The target was 1,6-anhydro-N-acetylmuramyl-L-alanine amidase AmpD.

Target sequence: MTINQHWLTHATRVISPNYDERPDPLDISLIVIHCISLPQSQFGTPYIDQLFCNTLNPDDDPYFKKIYQLTVSAHLLIKRDGNCIQYVPFDKRAWHAGKSTYQGRERCNDFSVGIELEGTETIAYTDAQYDQLKKVIDSLLTHYPKLSKQHITGHSDIAPDRKTDPGSSFDWHRIK

Starting nanobody, numbered sequentially along the chain: EVQLVESGGGLVQAGGSLRLSCVASGITVFIEQQAWYRQPPGNERDWVATIFSDFRRYADSVKGRFTVSRDNAKNTLYLQMNSLEPEDTATYYCWDVDEEIWGQGTLVTVSS

Computed backbone of the complex, before any changes:
């Protein structure tokens, strides 16, 4: 698995409009792990792609009326079977972190790679997801010199008052 | 402390225009994502428009008639409302997505 022009070669590309320029495109120095399922606890649906591409239909589920207006993205999604979808090239700023702080540094979108795991905070992530996530992290660390295994964190760690993902079901020992 | 103050509401006839403003105060607030919502009398708040950086999105009901914009130097979010219809009658709220704060609202009444 390699990175070519900031895209993973083995990921499916689903280009999101929800990105802009990083203030410093050479400062890619944090990996943030998220989880997502749409509708909640349902897997294998097209709705995550639709959310990140602004095509989520609020009539497809009662929950979507609450979120379809959000203009958000991640760089990468790892589905339950380990399939990887990339929405934003890694040198661009995806909109995944919100109000956030990492080691005193605000605006984590500016300097981070956002990786979503299809899942919930209470259901174990799959071996296929952990295997793919390890390969993705190794590729990122090889390509971006400011990334390191010391700077891989959860959304809950950078936004502890607002977010709880990836949750207690995520086994950090599987990637560190 | 961050506060959001909307202004520019009022009574207007159908087909008319209004421009709403939302001024943020406190440390710094209008950097990432802001939105306009509206609450028609006796109903829930409905999403109207969102702005993030240079990117803008609109609810289908207002697309082509309303324009959201932001002046970061003035810490001000705007909503230009054209071709107003009686169904646009509502209290309009500014929402800062990152701070999760609402303004107090400004009433727009569109007469038939």
């Amino acid at each position: 698995m390699t990175i070519n022009q900031h895209w993973l070669t083995h990921a499916t590309r689903v280009i999101s409009p929800n990105y802009d320029e990083r203030p410093d495109p050479l400062d890619i120095s944090l990996i943030v792990i998220h989880c997502i399922s749409l509708p909640q606890s349902q897997f294998g649906t097209p709705y995550i792609d639709q959310l990140f591409c602004n095509t989520l239909n609020p009539d497809d589920d009662p929950y979507f009326k609450k979120i379809y207006q959000l203009t958000v993205s991640a760089h990468l999604l790892i589905k339950r079977d380990g399939n990887c979808i990339q929405y934003v090239p890694f040198d661009k700023r995806a909109w995944h972190a919100g109000k956030s702080t990492y080691q005193g540094r605000e605006r984590c979108n500016d300097f981070s790679v956002g990786i979503e795991l299809e899942g919930t905070e209470t259901i174990a992530y799959t071996d296929a997801q952990y295997d793919q996530l390890k390969k993705v992290i190794d590729s990122l660390l090889t390509h971006y010199p400011k990334l390191s295994k010391q700077h891989i964190t959860g959304h809950s760690d950078i936004a502890p008052d607002r977010k709880t993902d990836p949750g207690s079901s995520f086994d950090w020992h599987r990637i560190k | 402390e961050v506060q959001l103050v909307e202004s520019g509401g009022g009574l207007v006839q159908a087909g008319g225009s209004l421009r709403l403003s939302c001024v943020a105060s406190g440390i710094t607030v209008f950097i990432e994502q802001q939105a306009w919502y509206r609450q028609p009398p006796g109903n829930e708040r409905d999403w109207v428009a969102t702005i993030f950086s240079d990117f803008r999105r609109y609810a289908d009901s207002v697309k082509g008639r309303f324009t959201v914009s932001r002046d970061n130097a003035k810490n001000t979010l705007y909503l230009q409302m054209n071709s107003l219809e009686p169904e646009d009658t509502a209290t309009y709220y500014c929402w800062d997505v990152d701070e999760e704060i609402w303004g107090q609202g400004t009433l727009v009444t569109v007469s038939s």

Nothing was measured in the lab, so every structure and outcome here is a computed prediction.

The first mutant was F55Y+R57K+D98H. In the binder's CDR2, F55 had rested against target P17, N54, T71 and W95. R57 had touched target N54 and hydrogen-bonded to T71 and the backbone of Y68, Q69 and L70, while D98 in CDR3 had only grazed the target. This binder was predicted to underperform the reference, the starting design, by a wide margin. It could not be placed reliably. Lysine probably could not reproduce arginine's spread of hydrogen bonds, although the three substitutions could not be separated.

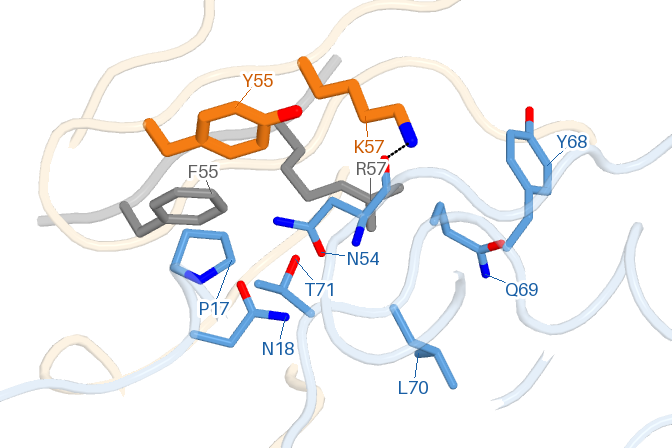
R57K and F55Y near target P17, N54 and Y68 to T71, with old side chains gray, new ones orange and target residues blue. Dashes in these pictures mark polar contacts in a single prediction; the discussion ignores those that don't recur across predictions.

Next came E32D+F52I+R57G. E32 in CDR1 had brushed target R93, G98 and N109, F52 in CDR2 had leaned on target W95, and R57 had held the Y68 to T71 loop. The predicted effect on binding was strongly negative, with no dependable binding position. Glycine removed the side chain holding that loop, a plausible but unisolated cause.

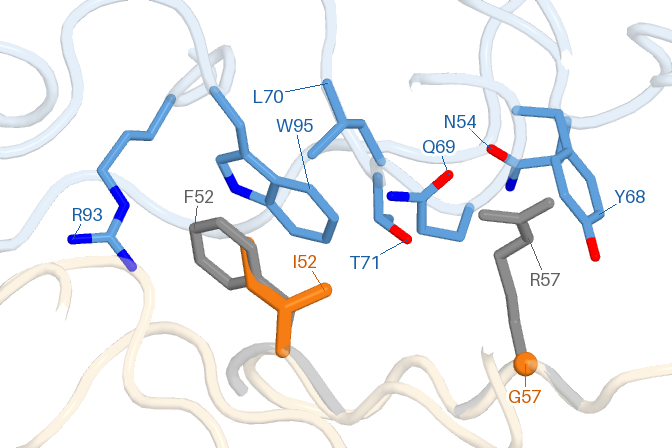
R57G and F52I laid onto the earlier design's pose, near target Y68 to T71 and W95.

E32N changed only that lightly engaged CDR1 glutamate, and the mutant was predicted to bind about as well as the reference. N32 skimmed target R107, while binder R57 lost some contact with L70 and T71. The negative charge appeared dispensable. The starting design remained the reference.

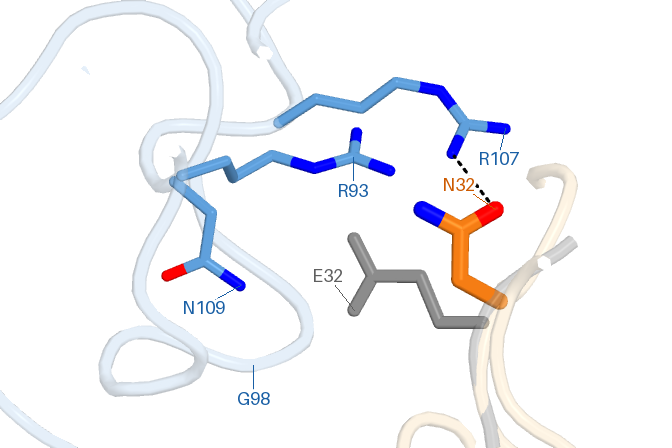
E32N near target R93, G98, R107 and N109.

F52W enlarged the ring lying against target W95. Compared with the reference, its predicted binding was judged worse. W52 still met W95, but binder W47 lost contact with target Y68, and R57 stopped resting against T71. The extra bulk may have nudged the binder away from that loop.

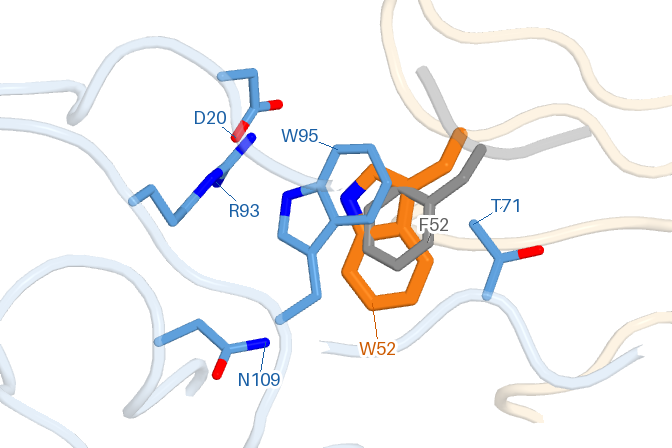
F52W near target T71, R93 and W95.

F52N replaced the same ring beside target W95 with a small polar amide. The modelled interaction with the target was strengthened, and this mutant became the reference. N52 kept the W95 contact, although R57 lost its hydrogen bond to T71. The contacts did not explain the gain, but a compact residue may have fitted more easily than an aromatic one.

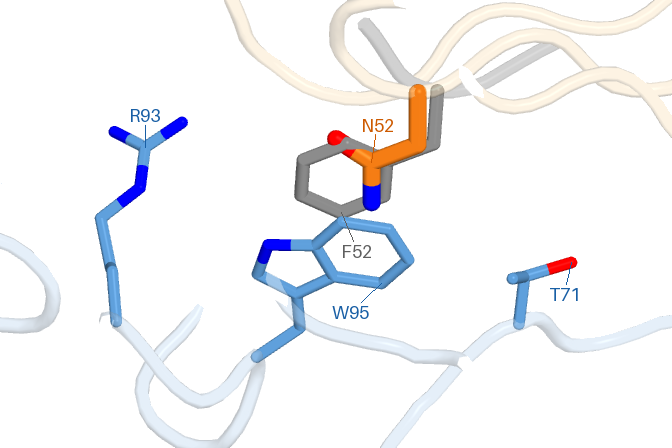
F52N near target T71, R93 and W95.

E32N+F55L+E100D touched all three CDRs. In the new reference, E32 had formed a salt bridge with target R93 but also sat near the like-charged D110. F55 had contacted target T71 and W95, and E100 had paired with target R162. Predicted binding improved, and all three substitutions were carried forward.

N32 now grazed target R107, L55 lay against W95, and D100 met K99. Binder I31 gained a backbone hydrogen bond to R93 and R57 regained its bond to T71, while binder Y37 and S53 lost bonds to Q69 and D20. Relief of repulsion near D110 may have helped, but no single substitution could be credited.

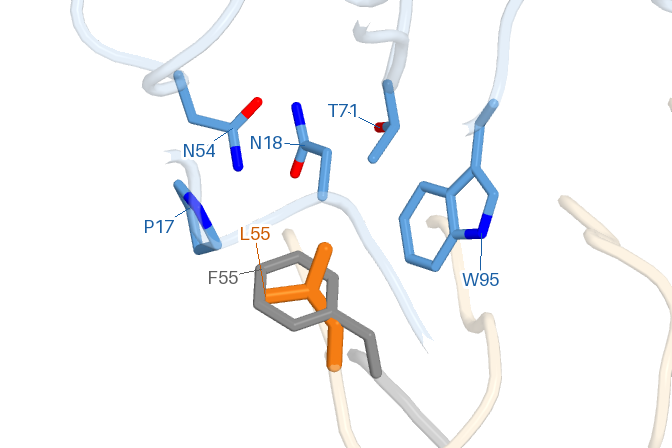
F55L near target P17, N54, T71 and W95.

V97I lengthened a CDR3 residue that had only just reached target K99. This binder was predicted to underperform the reference. I97 made no lasting target contact, leaving the decline unexplained, though the added methyl group might have disturbed the loop's own shape.

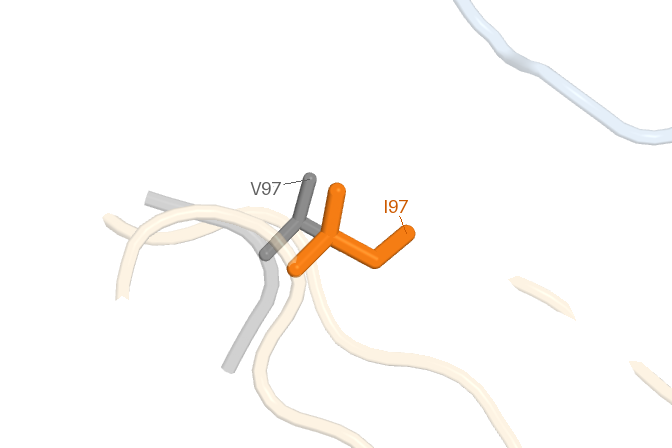
V97I, with no target residue close enough to be drawn.

I27R put a positive charge in CDR1, where isoleucine had brushed target R107. Its predicted effect on binding was negative. R27 formed a salt bridge with target E106, and binder E99 no longer sat close to that like charge. Both changes looked favorable, so the contacts did not account for the result. An exposed salt bridge may simply have been worth less than the hydrophobic side chain it replaced.

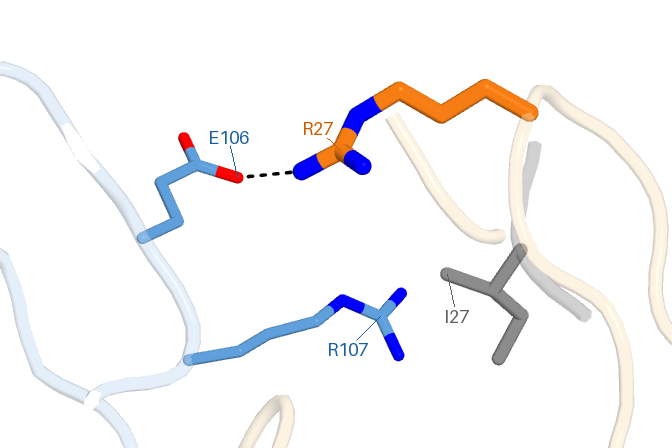
I27R near target E106 and R107.

In I31Y+N52Y+S53T, the original residues had supplied a backbone hydrogen bond to target R93, a contact with W95 and a contact with D20, respectively. The mutant was expected to bind far worse. Y52 and T53 kept their partners, but Y31 only skimmed R93 and R107. Binder E99 also lost its salt bridge with R107, and D100 left K99. Crowding by the larger side chains was plausible and consistent with F52W, but responsibility could not be assigned.

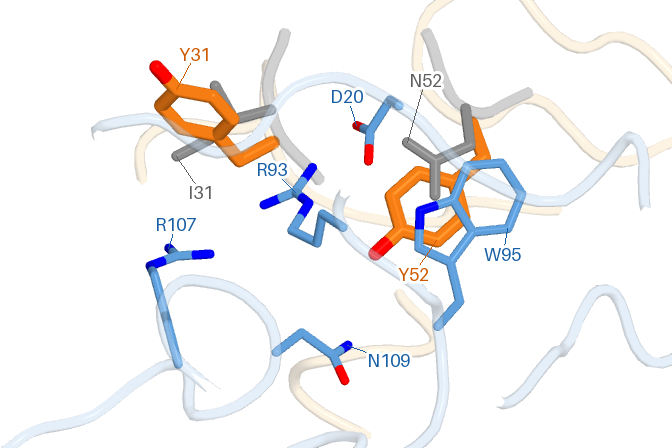
N52Y and I31Y near target D20, R93, W95 and R107.

E99D shortened the CDR3 glutamate that had paired with target R107 while lying near E106. Against the reference, its predicted binding was judged worse. D99 made only faint contact with target K99, and the salt bridge was gone. The charge was unchanged, so glutamate's extra reach was probably what mattered.

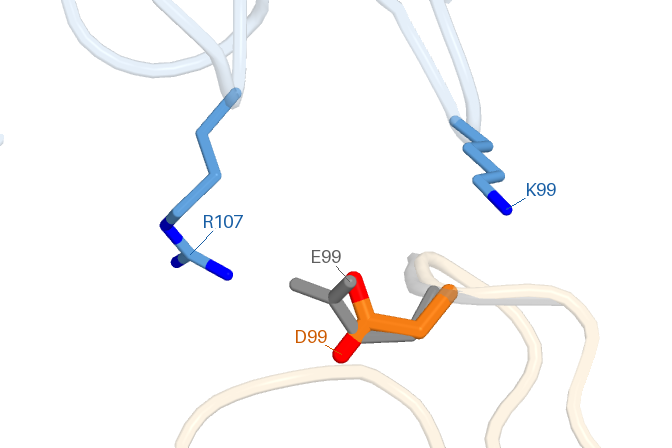
E99D near target K99 and R107.

L55S exchanged the leucine against target W95 for a small polar residue. The modelled interaction was greatly weakened. S55 still touched W95 and a few contacts appeared elsewhere, but R57 lost both its hydrogen bond and its close fit with T71. Leucine's hydrophobic bulk had probably covered W95 and helped hold the nearby arginine in place.

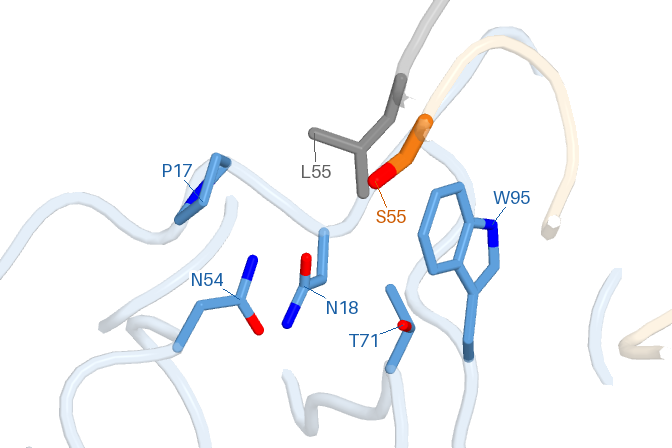
L55S near target P17, N54, T71 and W95.

S53K introduced a long, positive side chain where a CDR2 serine had touched target D20. Predicted binding worsened. K53 kept that contact and formed a salt bridge with target E21, but R57 lost its hydrogen bond to the L70 backbone. The peripheral charge pair apparently did not make up for disturbing the central contacts.

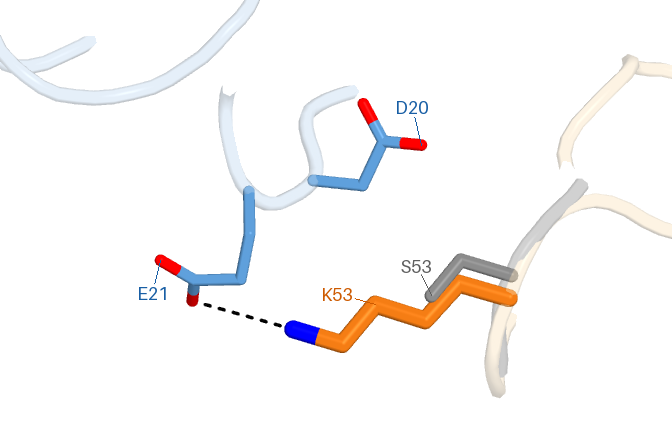
S53K near target D20 and E21.

S53G+R57H+D98Y replaced the serine beside target D20, the arginine holding the Y68 to T71 loop, and an aspartate that had grazed target G98, K99 and N109. This binder was predicted to fall far short of the reference, and no reliable complex emerged. Histidine lacked arginine's reach and hydrogen-bonding capacity, making R57H a likely culprit, though this mutant alone could not establish that.

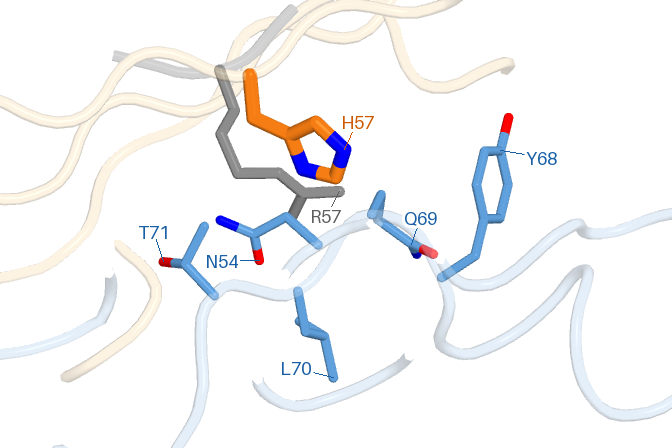
R57H near target N54 and Y68 to T71.

D98Y was then made alone, replacing the same loosely engaged aspartate. Its predicted effect on binding was positive, and it became the reference. Y98 settled against target G98, K99 and R107 and hydrogen-bonded to the R107 backbone. Binder N32 gained a hydrogen bond to R107, E99 switched its salt bridge from R107 to K99 and moved clear of E106, and I31 lost its bond to R93.

The ring probably filled space that aspartate had left open, lying along the long lysine and arginine side chains. The preceding triple mutant had therefore concealed a favorable substitution.

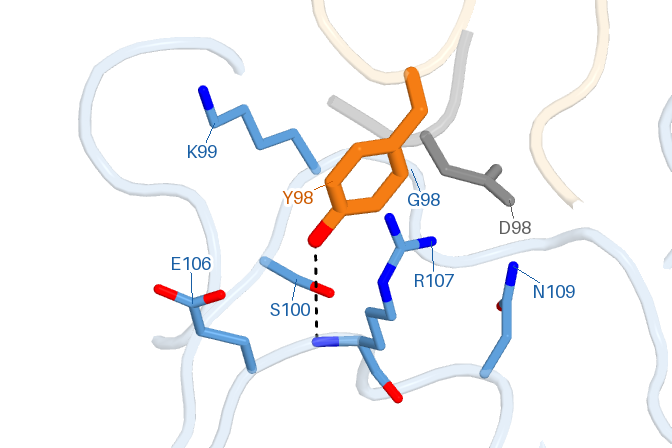
D98Y near target G98, K99, R107 and N109.

R57Q put a neutral amide in place of the arginine that had touched target N54 and hydrogen-bonded along Y68 to T71. The mutant was predicted to bind far worse. Q57 retained only the N54 contact, and new hydrogen bonds from binder Q33 and N52 to T71, and from Y37 to Q69, did not compensate. As a lone substitution, this gave the clearest evidence for R57, whose long side chain and guanidinium group seemed suited to reaching several backbone carbonyls at once.

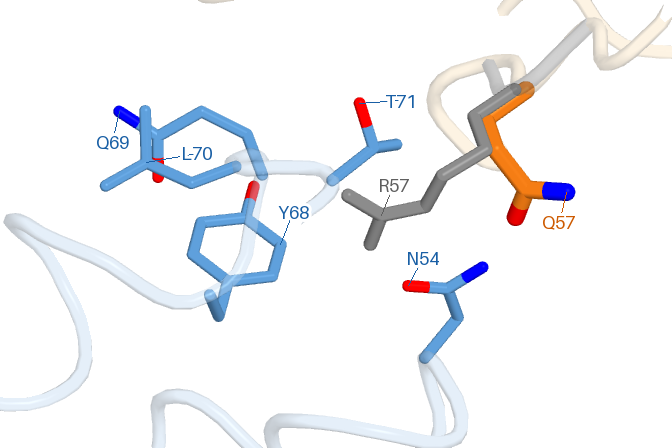
R57Q near target N54 and Y68 to T71.

The best design overall carried E32N+F52N+F55L+D98Y+E100D. It was predicted to bind far better than the starting nanobody, with a confidently modelled interface.

Final sequence: EVQLVESGGGLVQAGGSLRLSCVASGITVFINQQAWYRQPPGNERDWVATINSDLRRYADSVKGRFTVSRDNAKNTLYLQMNSLEPEDTATYYCWDVYEDIWGQGTLVTVSS

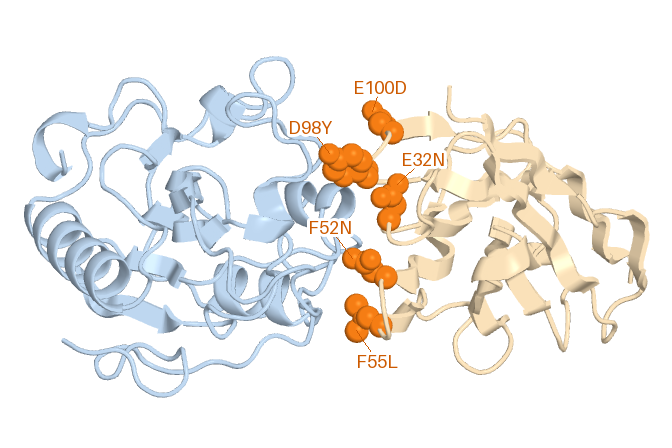
The whole final complex, with the target pale blue, the binder pale orange and side chains that differ from the start as orange spheres.

Above all, the predictions favored arginine at binder position 57, holding the target's Y68 to T71 loop, since every mutant lacking it fared far worse. Binder Q33 and framework W47 contacted the same loop but were never varied. Against target W95, the predictions favored a compact asparagine at 52 and a hydrophobic residue such as leucine at 55, with a small serine at 53 beside D20. At the target's G98, K99 and R107 patch, they favored tyrosine at binder position 98 and the reach of glutamate at 99, with N32 adding a hydrogen bond.

They disfavored bulky rings at 52, serine at 55, a shorter acid at 99 and isoleucine at 97. Positive residues at 27 and 53 also lowered predicted binding despite forming salt bridges, so a new charge pair at the rim was a poor guide to improvement.